# Designing a minibinder for the ribonuclease P protein component

The starting design is a helical minibinder of 74 residues, modelled against the ribonuclease P protein component from Pseudomonadota. All structures and binding effects described here are computed, and none has been measured.

Target sequence: MTATGPFRRRQRLLDGTDFRRVFQQSDPPRSSDAYLTLLARPDNGLGWPRIGLAIGRKVTLRAVGRNRIKRLARESFRAEQAALPPLDVVVLARPAAAAADNATLWASLARNWKRLRQRCGQSSSSPSESTATS

Starting binder sequence: MTSSQEMLLGFIGYLQRQAKKDLSPDEFAELRDEMDSVLDQAADDPEAAEQSRRVRAAFREAERQFEERQRRNQ

Modelled complex:
Amino acid sequence: MTATGPFRRRQRLLDGTDFRRVFQQSDPPRSSDAYLTLLARPDNGLGWPRIGLAIGRKVTLRAVGRNRIKRLARESFRAEQAALPPLDVVVLARPAAAAADNATLWASLARNWKRLRQRCGQSSSSPSESTATS
Amino acid sequence: MTSSQEMLLGFIGYLQRQAKKDLSPDEFAELRDEMDSVLDQAADDPEAAEQSRRVRAAFREAERQFEERQRRNQ
């Protein structure tokens, strides 16, 4: 199975309208810590979760540093996606993320996914008809 | 409209709604970091310069409201 499978295309926020839909909610479900903020749009109408990333230069001026944070966020999403409801999520990095090592960022992502699941509600999911995989 | 323009328009509304809340200093710092991230994401799109200016203006207003609430809570 290649890394270019349906996950890469179907599981990503592809353009600005996808980001806009997350931001324009009256009170988007949210999880934040010292390193990251996650904002979600539950019930995205697709039956599977998607991820979008906004990692700016204020976090780090070096592209390698930004790519590291993006890679960890995508890897963490892959690990969590079977447990996530069908939501769109935007991951925003805070300045402290640049100095954090990979283990610290991974723990931050895992903590934020757990909180976000609780707020977007495995309990608010439709009955057993949800699709678990892409 | 470009992808950056669409994203920033959504963020302006989000920013305005968050500014109405009685945010703690920590929550306001989070909002600033969120703004900085979306502005940096859009920084390479010259077509989005107007939307970027509008985001910054909305944040200055949010900051003014936040500071006013902090003074009243003194």

The binder sits on the target through its first two helices. Helix 1 follows the target's Gly16 to Gln24 stretch, with binder Met7, Phe11 and Tyr14 gathered around target Phe23. Helix 2 crosses the target's strands and presents acidic side chains to target Arg30, Lys58 and Arg94. Each step mutates the running best, initially the starting design, and is compared with it.

## 1. E34Y

As a result of E34Y, predicted affinity decreases. Binder Glu34, in helix 2, forms a salt bridge with target Arg30 and rests against target Thr37 and Leu92. Tyrosine keeps the latter contacts and hydrogen-bonds to Thr37, but cannot pair with the arginine's charge. The rigid ring may fit too poorly to repay that loss. The mutation is dropped.

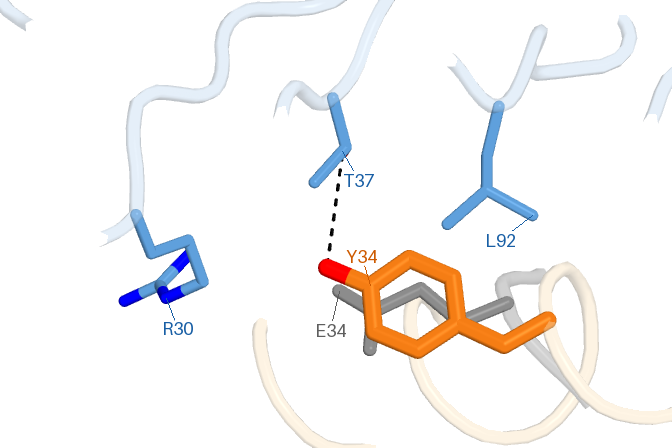
E34Y near target Arg30, Thr37 and Leu92, with the old side chain in gray, the new one in orange and the target's residues in blue. Throughout, dashed lines are the polar contacts of just the one model drawn; the text follows the consensus of the predictions, so the two can differ.

## 2. E6Q/R17I/V38I/Q41N

Against the running best, E6Q/R17I/V38I/Q41N is predicted to leave binding about the same. In helix 1, Gln6 trades the salt bridge with target Arg20 for a hydrogen bond to the backbone of target Thr17. Ile17 gives up the arginine's hydrogen bonds to the target backbone from Phe23 to Gln25. In helix 2, Ile38 and Asn41 retain contact with target Phe23 and Ala54, respectively. The lost polar contacts seem dispensable, though offsetting effects are possible. Nothing is carried forward.

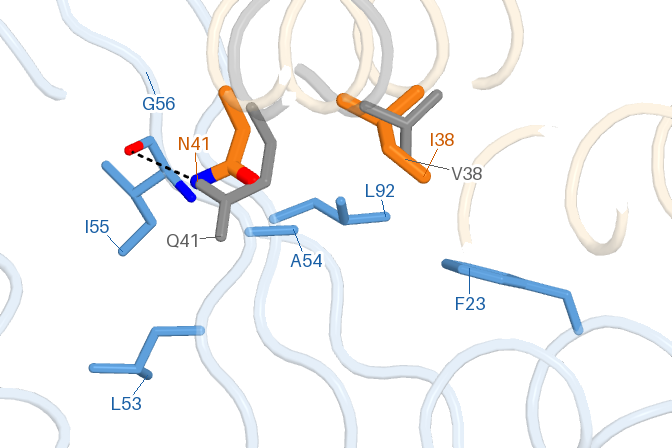
Q41N and V38I, shown with target Phe23, Ala54 and Leu92.

## 3. D33Y

Variant D33Y is predicted to be strongly affinity-lowering. Binder Asp33, in helix 2, lies against target Arg94 and Pro95 and forms a salt bridge with the arginine. Tyrosine reaches only Pro95, and a new salt bridge between binder Asp40 and target Arg57 does not compensate. This lone mutation suggests that a small acid suits the spot beside Arg94 far better than a bulky neutral ring. Asp33 stays.

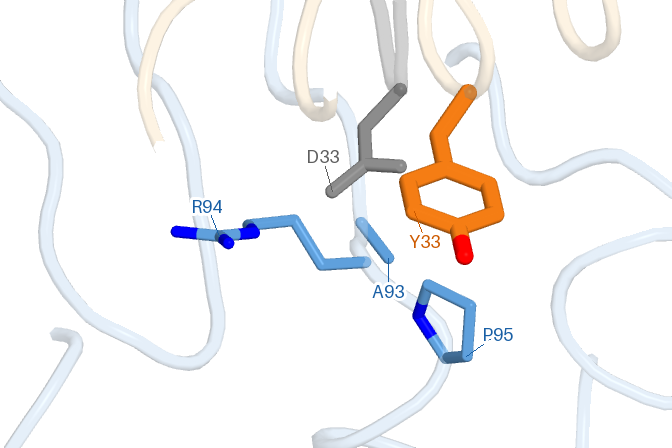
D33Y beside target Ala93, Arg94 and Pro95.

## 4. L9F/R17P/E30K/D33N

L9F/R17P/E30K/D33N greatly weakens modelled binding. Binder Lys30 loses the salt bridge with target Arg30 and brings a positive charge close to target Arg94, while Asn33 no longer pairs with Arg94. Pro17 loses the hydrogen bonds to the target backbone and may distort helix 1. Phe9 meets target Arg20 as leucine does. Removing acids from a basic patch is a plausible cause, but the proline could contribute too. The set is discarded.

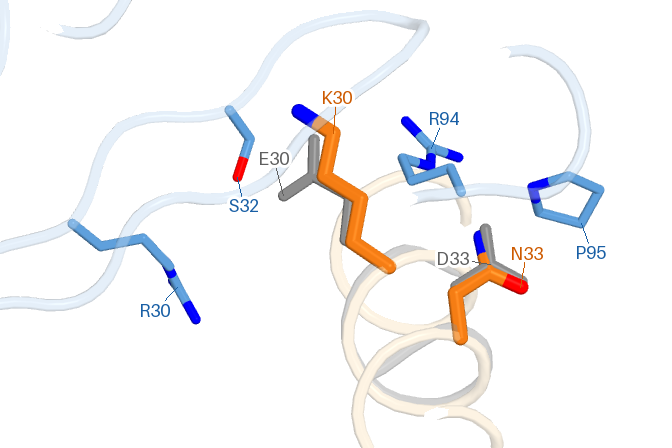
E30K and D33N facing target Arg30, Ser32, Arg94 and Pro95.

## 5. F11L/R17Q/E34Y/D36E

Predicted affinity for the target after F11L/R17Q/E34Y/D36E is sharply reduced. Binder Leu11 only grazes target Phe23, and binder Met7 loses that ring as well. Gln17 lacks the arginine's hydrogen bonds, Tyr34 again forfeits the salt bridge with target Arg30, and Glu36 touches target Lys58 without the aspartate's charge pairing. The drop exceeds that of E34Y alone, so the other mutations probably add to it, perhaps by loosening the hydrophobic cluster around Phe23. None is kept.

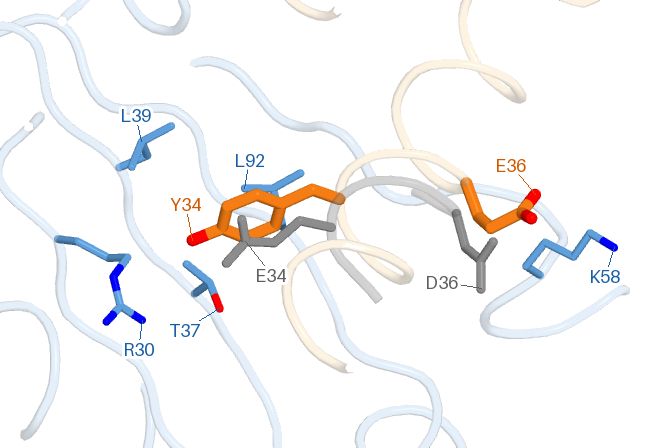
E34Y and D36E with target Arg30, Thr37, Lys58 and Leu92.

## 6. S37N

The predicted effect of S37N on binding to the target is favorable. Binder Ser37, in helix 2, touches target Leu92 and hydrogen-bonds to the backbone of target Ala93. Asparagine keeps both interactions, reaches target Ala54 and adds a hydrogen bond to the backbone of target Gly56. Its amide can both donate and accept, and appears long enough to link these separate segments. Elsewhere, binder Met7 gains contact with target Gly16, and binder Asp40 pairs with target Arg57. This variant becomes the running best.

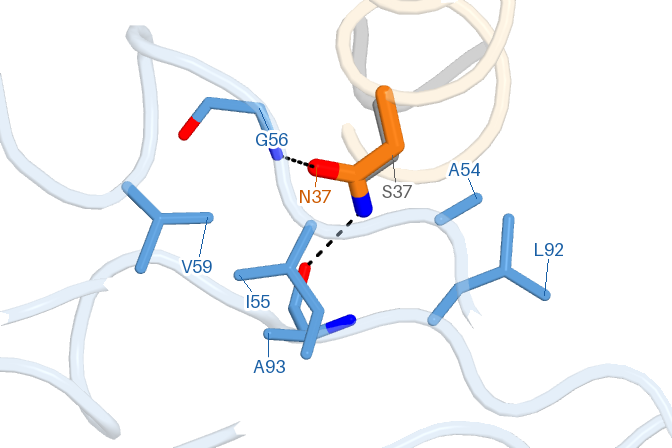
S37N among target Ala54, Gly56, Leu92 and Ala93.

## 7. L9I

With L9I, predicted affinity holds. Binder residue 9, in helix 1, leans against target Arg20 whether it is leucine or isoleucine. The two are equally large and similarly hydrophobic, and this contact seems indifferent to their branching. The running best keeps Leu9.

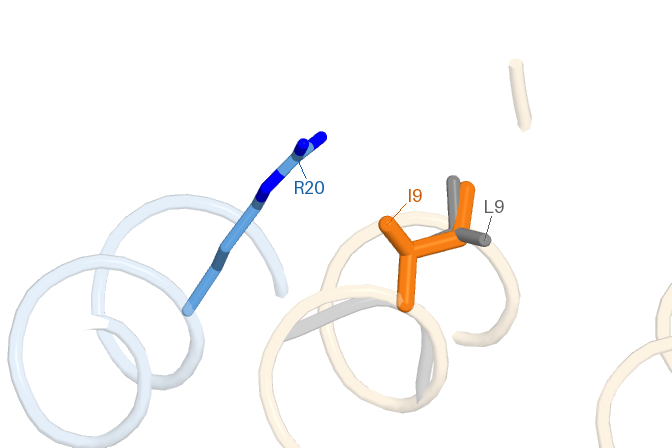
L9I next to target Arg20.

## 8. E6I/M7G/F11P/A43V

Against the running best, E6I/M7G/F11P/A43V is predicted to make a far poorer binder. The variant cannot be placed reliably on the target, so its contacts are unknown. The mutations remove the acid that pairs with target Arg20, the methionine spanning target Gly16, Phe19 and Phe23, and the phenylalanine beside Phe23. Glycine and proline also tend to destabilize helices, while the replaced binder Ala43 only brushes target Arg57. Damage to helix 1 and its hydrophobic face is the likeliest explanation. The variant is set aside.

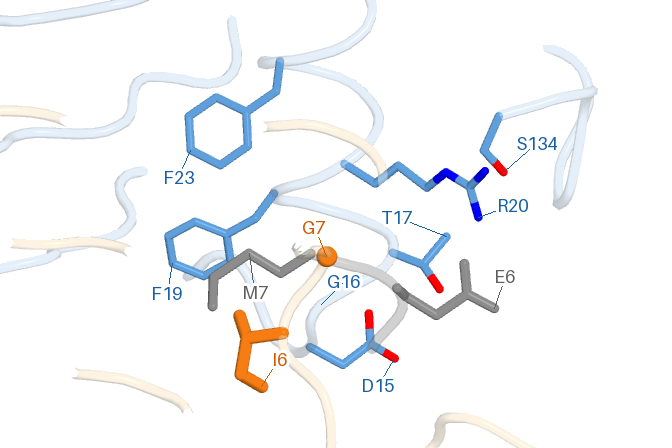
E6I and M7G, with the variant laid onto the earlier design's pose, near target Gly16, Phe19, Arg20 and Phe23.

## 9. S3I

Variant S3I comes out of the computation as strongly affinity-lowering. Binder Ser3, at the start of helix 1, hydrogen-bonds to the backbone of target Gly16. Isoleucine touches Gly16 but has no hydroxyl to make that bond, and binder Met7 loses its own contact with the glycine. A small polar side chain may be what seats this end of the helix. Ser3 is retained.

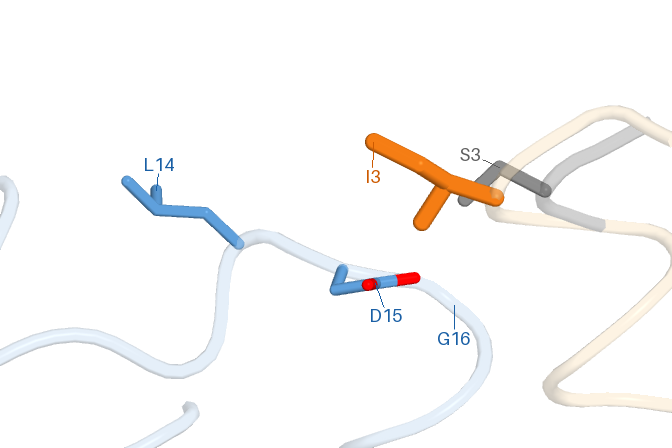
S3I beside target Leu14, Asp15 and Gly16.

## 10. E6D/Y14E/E34Q/D40P

E6D/Y14E/E34Q/D40P is predicted to weaken binding greatly. The binder shifts on the target, and Asp6, Gln34 and Pro40 make no lasting contact, ending the salt bridges with target Arg20, Arg30 and Arg57. Binder Tyr14 lies against target Phe23, Pro28 and Leu39, whereas Glu14 merely skims Arg57. A charge is ill suited to that hydrophobic patch and proline may bend helix 2, but their effects cannot be separated here. The running best is unchanged.

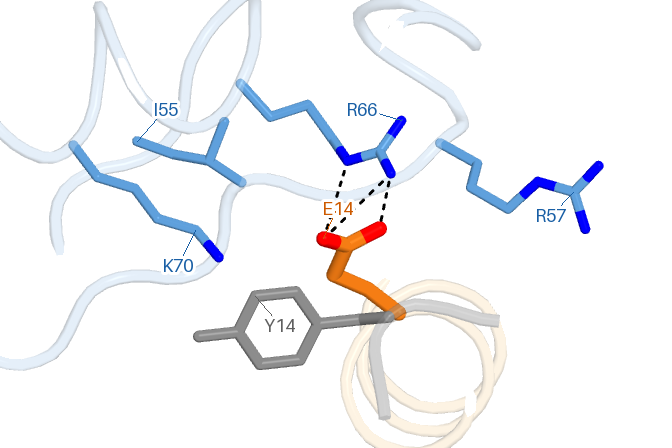
Y14E, with the old binder laid onto the new pose, near target Ile55, Arg57, Arg66 and Lys70.

## 11. L9E/A19G/E34M/Q41R

Computed affinity for the target after L9E/A19G/E34M/Q41R is improved. Binder Met34 gives up the salt bridge with target Arg30 and settles against target Thr37 and Leu92. Meanwhile, binder Glu27 pairs with Arg30, binder Asp26 pairs with target Arg94, and binder Glu30 hydrogen-bonds to Thr37. Arg41 turns a glancing contact into a firmer one, lying along target Phe19 and hydrogen-bonding to the backbone of target Leu53. Glu9 has little contact with target Arg20, and binder residue 19 has no stable contact before or after.

Position 34 therefore need not be acidic. Flexible methionine may fit better than the tyrosine of step 1, with a neighboring acid covering Arg30, although no mutation can be credited individually. All four enter the new running best.

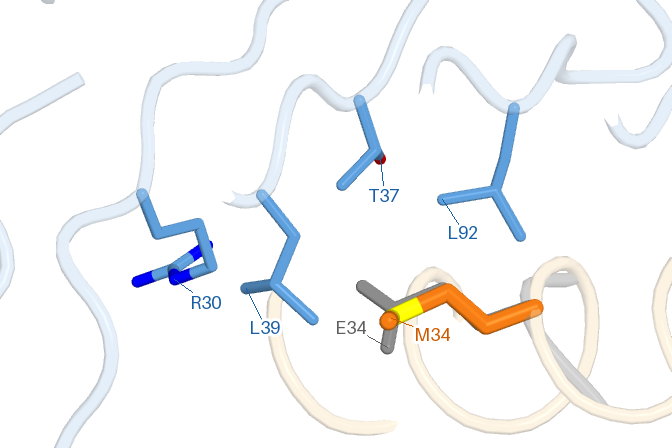
E34M with target Arg30, Thr37, Leu39 and Leu92.

## 12. E9L/K20Q/A29E/R41L

For E9L/K20Q/A29E/R41L, the prediction is no clear effect on binding. Binder Leu9 restores contact with target Arg20. Leu41 loses the hydrogen bond to target Leu53 but lies against target Phe19 and Ala54, so nonpolar contact may serve about as well here. Binder residue 20 remains out of steady contact, and residue 29 still only brushes target Arg94. The set is not adopted.

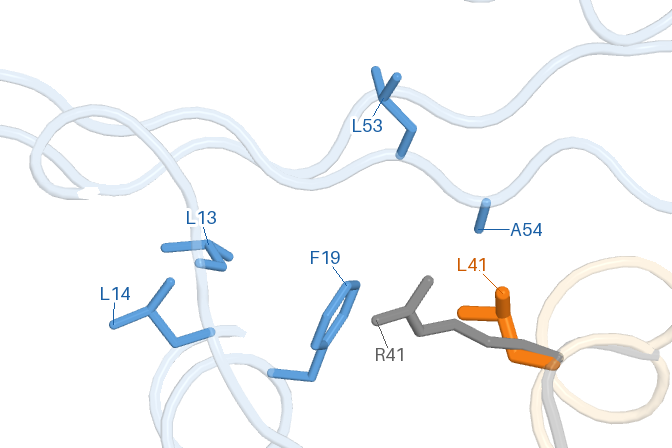
R41L near target Phe19, Leu53 and Ala54.

## 13. E6Q/Q16R/D26E/Q51E

Following E6Q/Q16R/D26E/Q51E, predicted affinity stays about level. Binder Gln6 replaces the salt bridge to target Arg20 with a hydrogen bond, and Glu26 preserves the pairing with target Arg94. Binder residues 16, in helix 1, and 51, in helix 3, have no persistent target contact in either form. As in step 2, a neutral polar residue seems adequate at position 6. The running best stands.

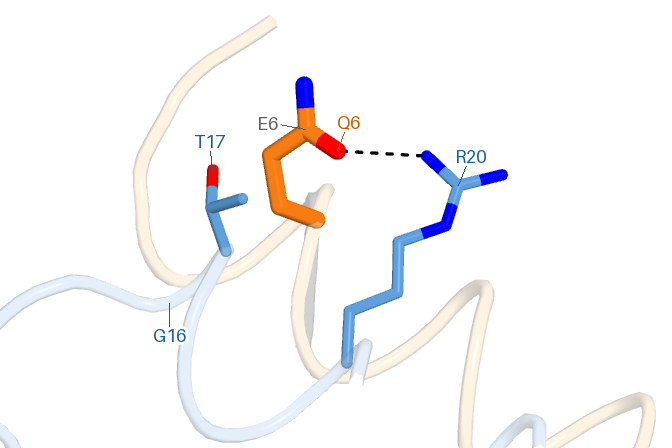
E6Q beside target Gly16, Thr17 and Arg20.

## 14. G10A

Against the running best, G10A is predicted to leave binding essentially unchanged. Binder Gly10, in helix 1, hardly reaches target Arg20, Phe23 and Gln24, and alanine's methyl group meets them more fully. However, binder Tyr14 loses contact with Phe23, and binder Arg17 loses its hydrogen bond to Gln24. Filling the gap may ease the neighbors away, cancelling any gain. Gly10 remains.

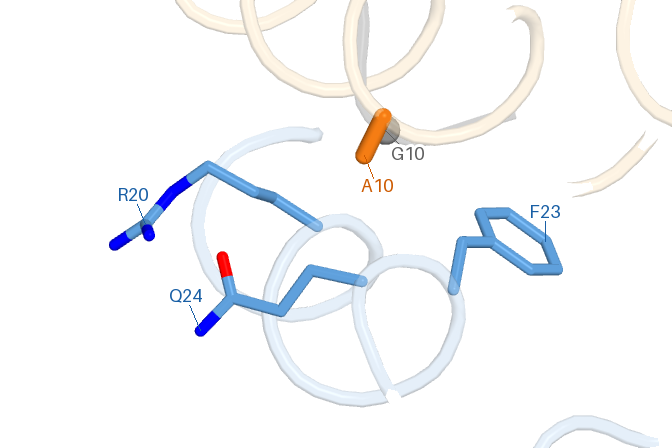
G10A facing target Arg20, Phe23 and Gln24.

## 15. E6L/D33P/D36N/D40E

Variant E6L/D33P/D36N/D40E is classed as affinity-lowering by the prediction. Each mutation costs a salt bridge: Leu6 with target Arg20, Pro33 with Arg94, Asn36 with Lys58 and Glu40 with Arg57. Glu40 keeps its charge yet also loses the hydrogen bond to the Arg57 backbone, hinting that length matters. Binder Asp26 and Glu27 lose their pairings too. Weaker charge complementarity probably contributes, as may a proline within helix 2. These mutations are left behind.

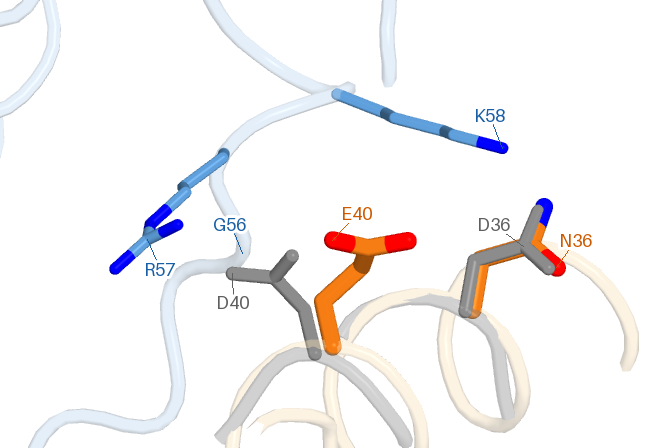
D40E and D36N along target Gly56, Arg57 and Lys58.

## 16. S3P/R17K/E27T/N37R

S3P/R17K/E27T/N37R weakens predicted binding. Binder Pro3 loses the hydrogen bond to target Gly16, Lys17 retains a backbone bond only to target Gln24, and Thr27 cannot form the salt bridge with target Arg30. Arg37 spreads over more of the target, including Ile55 and Val59, and bonds to the Ile55 backbone. It surrenders asparagine's bonds to target Ala54, Gly56 and Ala93. The losses at binder positions 3 and 37 agree with steps 9 and 6, though neither is isolated here. The variant is not kept.

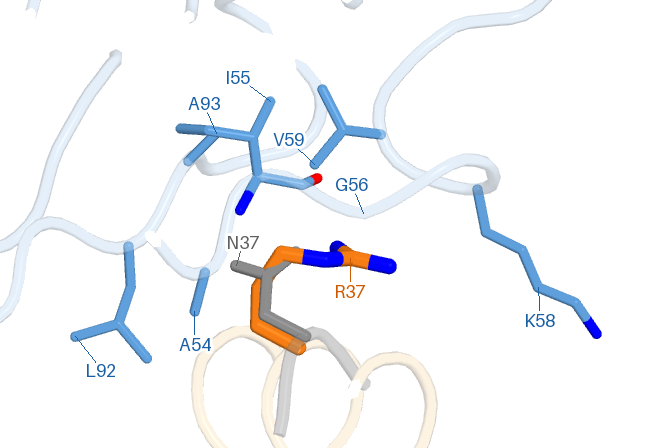
N37R among target Ala54, Ile55, Gly56, Val59, Leu92 and Ala93.

## 17. E9H

Modelled affinity for the target after E9H is about unchanged. Histidine, like glutamate, makes only slight contact with target Arg20. Together with the leucine and isoleucine results, this suggests that binder position 9 is a tolerant edge of the interface. Glu9 stays.

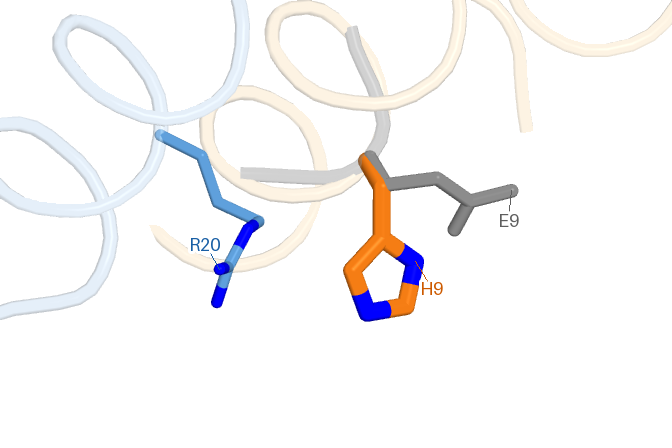
E9H close to target Arg20.

## 18. E27D

E27D has no clear predicted effect on binding to the target. The shorter acid at binder position 27, in helix 2, still forms the salt bridge with target Arg30, so either length appears to work. Binder Asp26 loses its pairing with target Arg94 at no evident cost. Glu27 is retained.

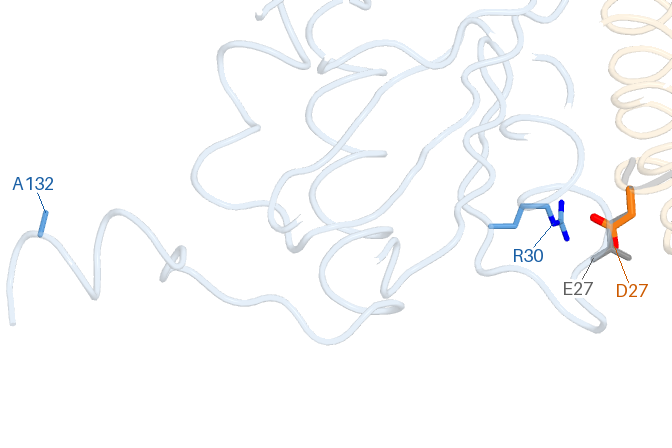
E27D with target Arg30 and Ala132.

## The final design

The best design overall comes from step 11 and carries L9E/A19G/E34M/S37N/Q41R. It is predicted to bind far better than the starting design, with a confidently modelled interface.

Final binder sequence: MTSSQEMLEGFIGYLQRQGKKDLSPDEFAELRDMMDNVLDRAADDPEAAEQSRRVRAAFREAERQFEERQRRNQ

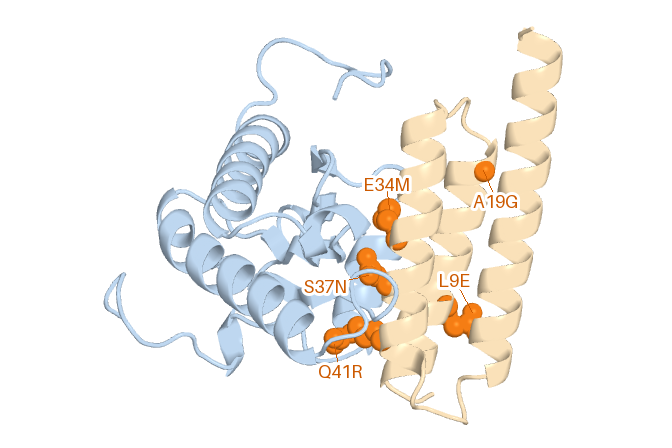
The whole final complex, with the target in pale blue, the binder in pale orange and the side chains that differ from the start as orange spheres.

## What this target wants from a binder

The predictions favor small polar side chains where the target exposes its backbone: binder Ser3 at target Gly16, and binder Asn37 between target Ala54, Gly56 and Ala93. They also favor a short acid at binder position 33, beside target Arg94. Single mutations support each of these choices.

Evidence from combined mutations favors a hydrophobic face of binder Met7, Phe11 and Tyr14 around target Phe23, and acids at binder positions 30, 36 and 40 facing target Arg30, Lys58 and Arg57. Binder position 34 accommodates methionine against target Thr37 and Leu92, with an acid at position 27 pairing with Arg30. Position 41 accepts arginine or leucine against target Phe19. Binder position 9 is permissive, and positions 6 and 17 tolerate some substitution despite their polar contacts.

The predictions disfavor isoleucine at binder position 3 and tyrosine at 33 or 34. On the less direct evidence of combined mutations, they also disfavor positive charge near target Arg94, thinning the hydrophobic face, and proline within either binding helix.